# Mutating a minibinder against a Fibrella response regulator

The binder covered a patch of strands and neighboring loops on a LytR/AlgR family response regulator transcription factor from Fibrella. This surface offered hydrophobic side chains, polar groups and exposed backbone. The sequence used may represent just one domain of the protein.

Target: MKRVPYKRGEQTFEPENVAYLIGESNYSHVHQVDGEVILSCRNLKWFEDQWPAFVRLHKSALINVNSIAYYATGESNRVVMTDNAELIIARRRVPEVFSLLAAKGITKKEDELAYDDSSSYM

Starting minibinder, 91 residues: QDLVKILGEKFKDYEPIYKIESNILLALKPVSENESEIYIIDKKTKKILMTIVIADEDTSIEEIKELILASLNYLKKEKGYDIDVEEFLKQ

The two are predicted to dock like this:
Amino acid sequence: MKRVPYKRGEQTFEPENVAYLIGESNYSHVHQVDGEVILSCRNLKWFEDQWPAFVRLHKSALINVNSIAYYATGESNRVVMTDNAELIIARRRVPEVFSLLAAKGITKKEDELAYDDSSSYM
Amino acid sequence: QDLVKILGEKFKDYEPIYKIESNILLALKPVSENESEIYIIDKKTKKILMTIVIADEDTSIEEIKELILASLNYLKKEKGYDIDVEEFLKQ
């Protein structure tokens, strides 16, 4: 897949090609919808300020609402991405995030039993 | 060294970065007016393991080193690659 710079306000990433971002220090791991992971010199705030379709889950996770499969409650409050990545929602952010995701019509699931919880990723 | 000789013709527009250890090559390619990509390449498979995006005018040499280190640690911890990160730090 060829990357095409934005016409103005130049940056390398097209938001529709990004599934979620994970912050590390002042850098971002950009998880593409195609499964590639690209490291960016920009922090999460840089992307969050430019991309209104992205939702902050905690200090180190910013996700594309359009790449969410569902959100879940139970043993943990989390978002599950279309690639099956599971991302925890910070306790303080849960009411705001759930309200936003519900307003966008995203499916909510209740997880009564931890299906093999020892294999979850973080 | 000459990336075309090592990796093949598809890398003719790439420039090597001279902190190469074990089975890893680092290469740089300008991709826009103000941004470049750094590639971490497996010498044996010739596969790009990870891409790093830097802002040419905003990213210092020290920040580039930090980004490379973060990427090597990610590949080691999350993807299970056998990478001697300590060897890179000695460079």

At the start, the binder's third strand paired with the target's backbone at L39 and C41, while its second helix lay over target Y27, V37 and L39. All structures and outcomes here were computed; nothing was measured. Each design added mutations to the best binder so far, called the reference.

## 1. D58->E/L67->G

The binder's loop residue D58 formed a salt bridge with target R42, and L67, in the second helix, rested against target Y27, L39 and C41. Predicted affinity decreased. E58 kept the salt bridge, but G67 offered only a backbone hydrogen bond to target Y27. Binder I54, T59 and E63 gained contacts, apparently too little to replace leucine's hydrophobic surface.

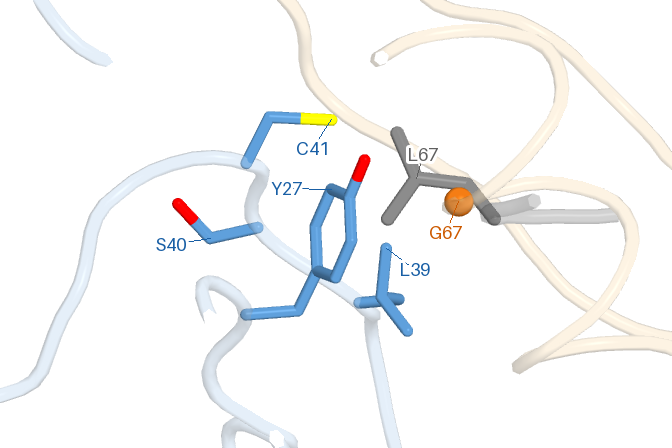
L67->G near target Y27, L39 and C41, with the old side chain gray, the new one orange and target residues blue. These views use one predicted model apiece and draw its polar contacts as dashes; the text counts only contacts that most of the models share.

## 2. V53->S/E66->A/Y74->H

V53, on the third strand, touched target T12 and F13 and made backbone hydrogen bonds to L39 and C41. In the second helix, E66 hydrogen-bonded to target Y27, and Y74 leaned on target V37. The design underperformed badly in silico and had no reliable placement. Losing greasy surface and a hydrogen bond together may have been too much.

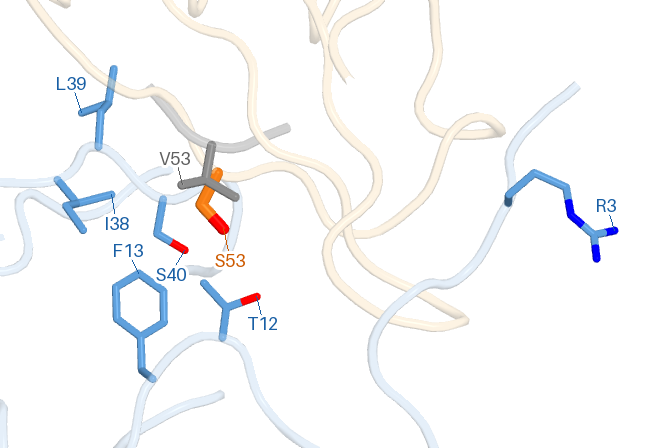
V53->S beside target T12, F13 and L39.

## 3. Y74->F

This mutation removed the hydroxyl from the ring that met target V37. Predicted affinity increased, and the design became the reference. The binder shifted, with F74 reaching target H29 as well as V37. The more hydrophobic ring may have settled better in this setting.

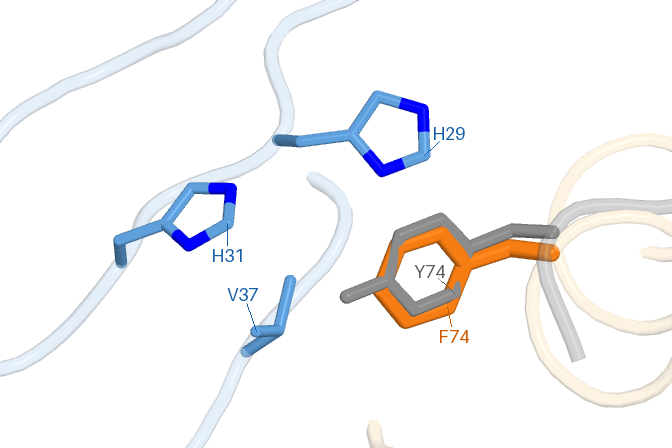
Y74->F with target H29, H31 and V37.

## 4. M50->F

M50, on the third strand, only grazed target H29, V37 and L39. With phenylalanine there, predicted affinity fell sharply, and the binder's position became uncertain. A rigid ring may not fit where flexible methionine did.

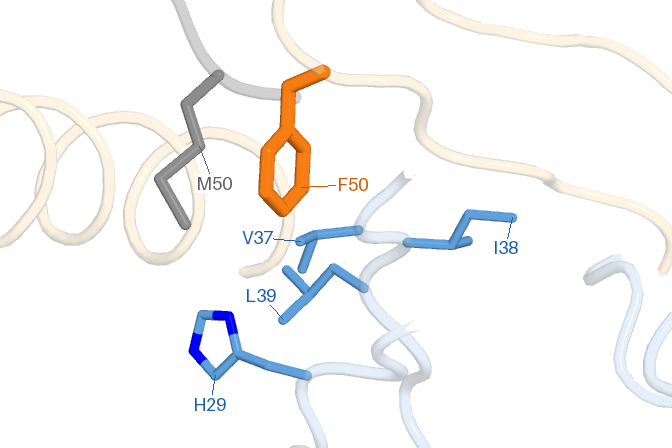
M50->F near target H29, V37 and L39.

## 5. V53->T/F74->H

V53 lay against target F13, and F74 against target H29 and V37. The pair underperformed by a wide margin in silico, leaving no trustworthy complex. Both mutations roughly preserved shape while adding polarity, which suggests that at least one site preferred a greasier surface.

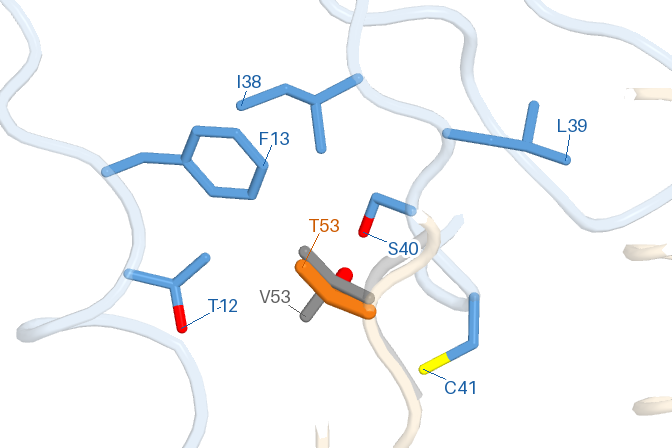
V53->T among target T12, F13, L39 and C41.

## 6. T59->E

The loop residue T59 brushed target C41. Predicted affinity dropped steeply, and no dependable binding mode emerged. So light a contact does not explain the loss, though the added charge may have been poorly accommodated.

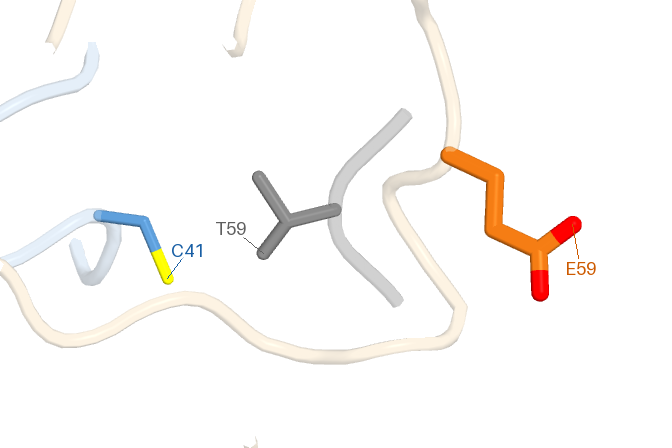
T59->E next to target C41.

## 7. A55->L/E66->V

A55, on the third strand, made glancing contact with target C41 and R42, while E66 hydrogen-bonded to target Y27. This design heavily underperformed in silico and could not be placed with confidence. Leucine may have crowded the strand, and valine can neither make glutamate's hydrogen bond nor support a helix as well.

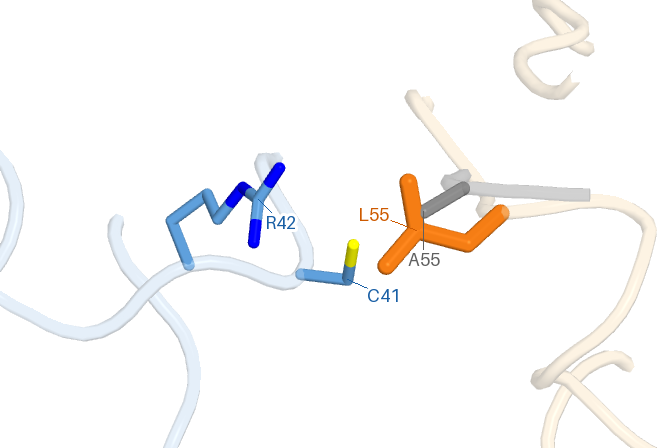
A55->L by target C41 and R42.

## 8. V53->I/L67->D/F74->L

These hydrophobic residues met target F13 (V53), target Y27, L39 and C41 (L67), and target H29 and V37 (F74). A large decrease in predicted affinity followed, with no settled arrangement. Burying aspartate against a greasy patch is a plausible cause, although no mutation was isolated.

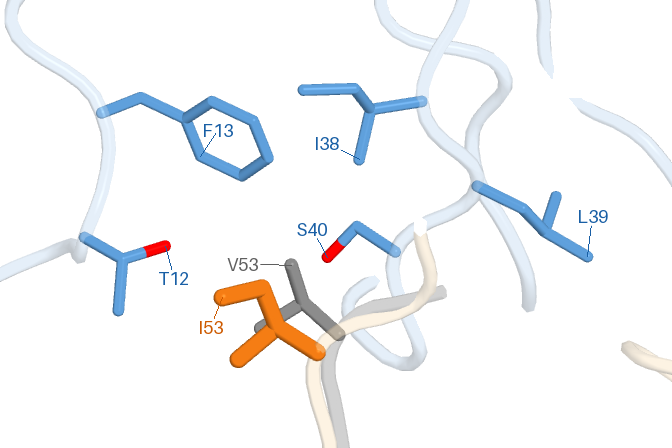
V53->I near target T12, F13 and L39, with the variant laid onto the earlier design's pose.

## 9. E35->T/V53->A/E63->D

E35, on the second strand, hydrogen-bonded to the backbone of target T12. V53 touched target F13, and E63, in the second helix, skimmed target Y27. Predicted affinity decreased greatly. In a shifted complex, T35 met target E10 instead, and D63 had no lasting contact. A53 still reached target F13 and paired with L39, but lost the backbone bond to C41. The shorter side chains probably anchored the binder less well.

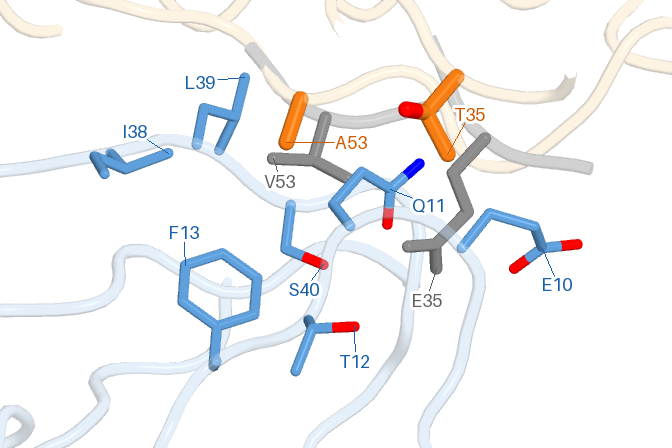
V53->A and E35->T with target E10, T12, F13 and L39.

## 10. I52->F

I52, on the third strand, lightly touched target L39. The mutant fell far behind the reference in silico and lacked a credible docked position. The ring was probably too bulky for this spot.

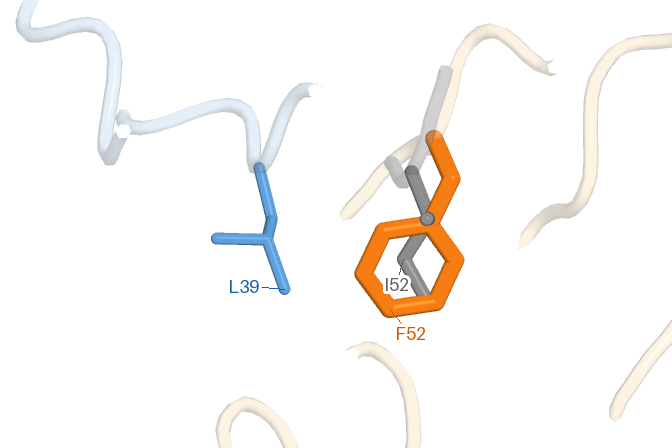
I52->F beside target L39, with the variant laid onto the earlier design's pose.

## 11. E35->R/V53->S

E35 bonded to the backbone of target T12, close to where V53 met target F13. Predicted affinity was much lower, and the complex was poorly defined. Reversing a charge while removing hydrophobic surface may have weakened neighboring anchors.

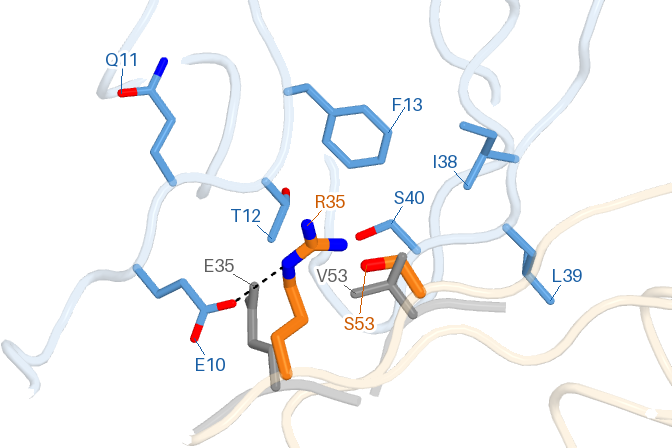
V53->S and E35->R near target Q11, T12 and F13.

## 12. D56->N/S71->G

The loop residue D56 had no persistent target contact, and S71, in the second helix, just reached target L39. This pair strongly outperformed in silico and became the reference. Neither new residue added a contact, but binder I52 now pressed against target L39, and binder E37 hydrogen-bonded to target T12. Glycine may have allowed a closer fit, or removing a charge may have helped; the two were not tested apart.

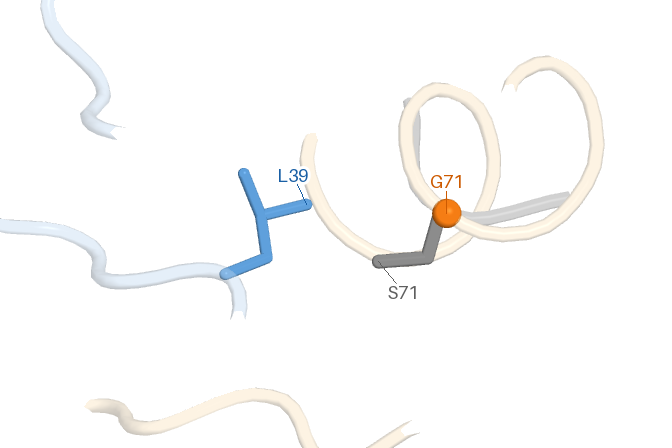
S71->G next to target L39.

## 13. E35->R/I52->M/E66->D

E35 touched target Q11 and hydrogen-bonded to both the side chain and backbone of T12. I52 met target L39, and E66 bonded to target Y27. Predicted affinity declined markedly. M52 retained its contact, but R35 kept only the backbone bond, and the shorter D66 touched target Y27 without hydrogen-bonding. Binder E37 also lost its bond to target T12. This thinning of polar contacts likely contributed.

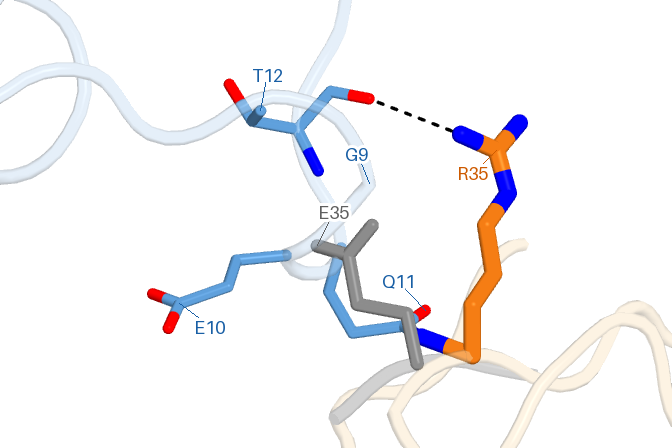
E35->R along target G9, E10, Q11 and T12.

## 14. E35->D/V53->F/I54->E

E35 and V53 both engaged target T12, while I54, on the third strand, grazed target C41. The design severely underperformed in silico, with no convincing placement. Shortened reach, added bulk and a new charge in the pairing strand could each have been responsible.

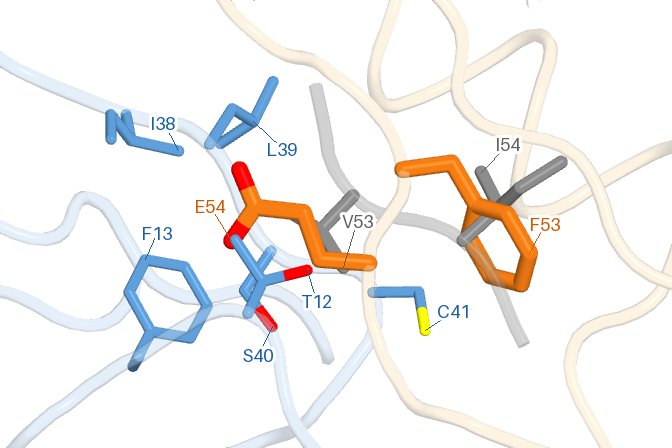
V53->F and I54->E near target T12, F13 and C41, with the variant laid onto the earlier design's pose.

## 15. V31->L/L67->W

The loop residue V31 brushed target T12, and L67 covered target Y27, L39 and C41. Enlarging both brought a steep decrease in predicted affinity, and the binding mode was unresolved. Tryptophan may have overfilled the space between helix and target.

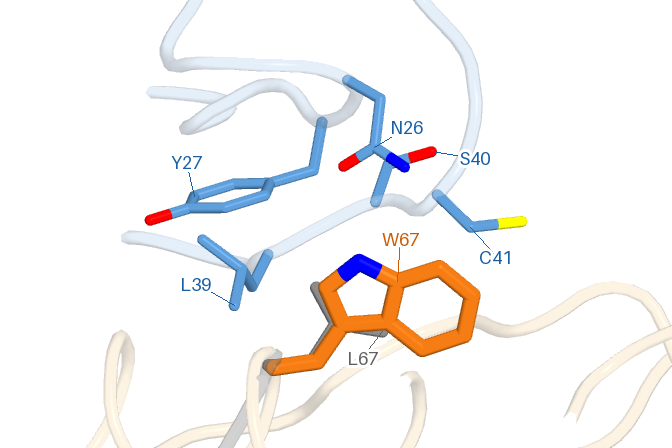
L67->W against target Y27, L39 and C41.

## 16. D58->G/L67->V

D58 supplied the salt bridge to target R42, and L67 the hydrophobic contact with target Y27, L39 and C41. Predicted affinity was essentially unchanged, so the reference stayed. G58 gave up the bridge and skimmed target M1, while V67 still met target Y27 and L39. Binder E35 gained target Y6, and binder E37 lost target T12. The bridge seemed dispensable here, and valine apparently kept enough hydrophobic contact.

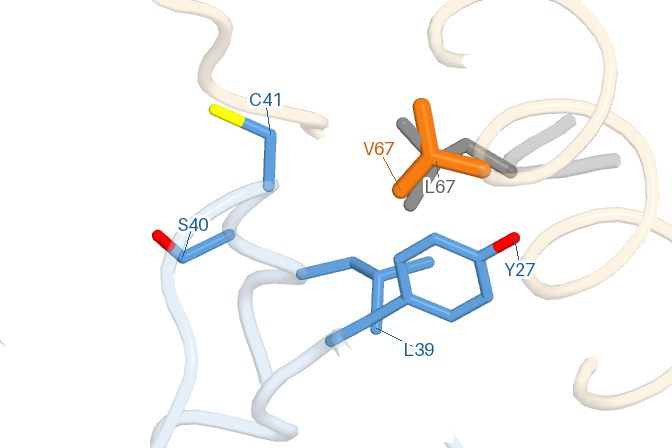
L67->V with target Y27, L39 and C41.

## 17. L25->I/T51->R/F74->Y

L25, on the first strand, had no regular target contact. T51, on the third, touched target I38 and paired with the backbone of L39, and F74 met target H29 and V37. The combination outperformed in silico and was carried forward. R51 preserved threonine's contacts and added a salt bridge to target E36, a plausible but unisolated source of the gain. I25 stayed off the interface, and Y74 matched phenylalanine's contacts. Binder E35 picked up target Y6, while binder E37 lost its bond to target T12.

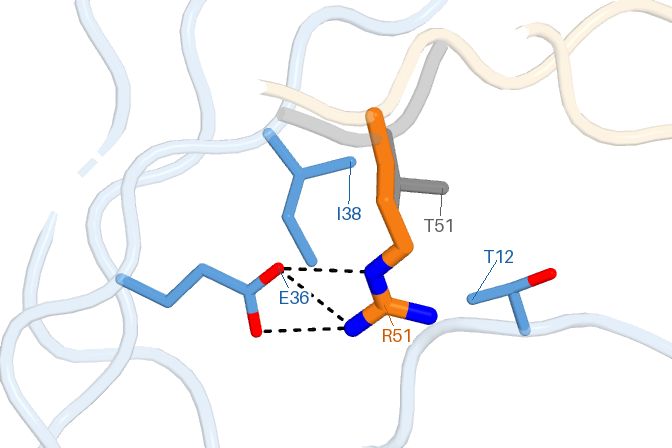
T51->R beside target T12, E36 and I38.

## 18. R51->P

R51 bridged to target E36, lay along I38 and paired with the backbone of L39. Proline caused a large decrease in predicted affinity. The binder docked differently, with P51 against target Y27, L39, S40 and C41 and its backbone bonded to Y27. Lacking both a charge and a backbone NH, proline probably undid the original strand pairing along with the bridge.

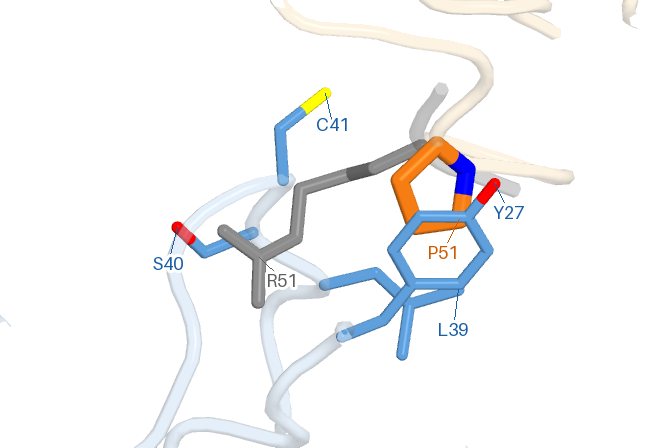
R51->P near target Y27, L39, S40 and C41, with the old binder laid onto the new pose.

## 19. N34->K

The loop residue N34 rested on target Y6. In silico, lysine performed about as well, and the reference was retained. K34 touched target Y6 and E10, binder S32 bonded to the backbone of target E10, and binder E37 regained target T12. Such exposed polar contacts may offer little advantage over contact with water.

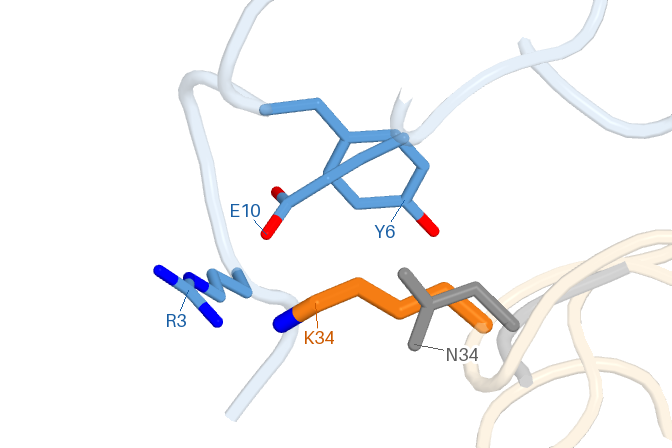
N34->K with target R3, Y6 and E10.

## What this target wants

Design 17 was the best overall, with a confidently modelled interface and a large increase in predicted affinity over the start. It carried L25->I/T51->R/D56->N/S71->G, with position 74 back at tyrosine.

Final binder: QDLVKILGEKFKDYEPIYKIESNIILALKPVSENESEIYIIDKKTKKILMRIVIANEDTSIEEIKELILAGLNYLKKEKGYDIDVEEFLKQ

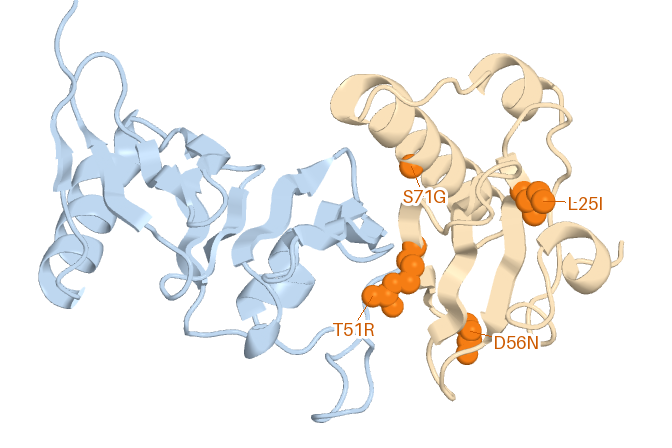
The final complex, with the target pale blue, the binder pale orange and side chains that differ from the start as orange spheres.

The predictions favor an intact strand pairing, with binder positions 51 and 53 bonded to the backbone of target L39 and C41. Arginine at 51 reached target E36. Valine at 53 suited target T12 and F13, and every design replacing it fared worse, though always alongside other mutations.

On the helix, they favor a medium aliphatic residue at 67 over target Y27 and L39, and phenylalanine or tyrosine at 74 against target H29 and V37. Glycine at 71 with asparagine at 56 helped as a pair. Glutamates at 35 and 66 had the reach to hydrogen-bond to target T12 and Y27, whereas the salt bridge from binder D58 appeared optional.

The predictions argue against phenylalanine at binder positions 50 and 52, proline at 51 and glutamate at 59, each of which was costly alone. With less certainty, they also disfavor glycine, a charge or a bulky ring at 67, and histidine at 74.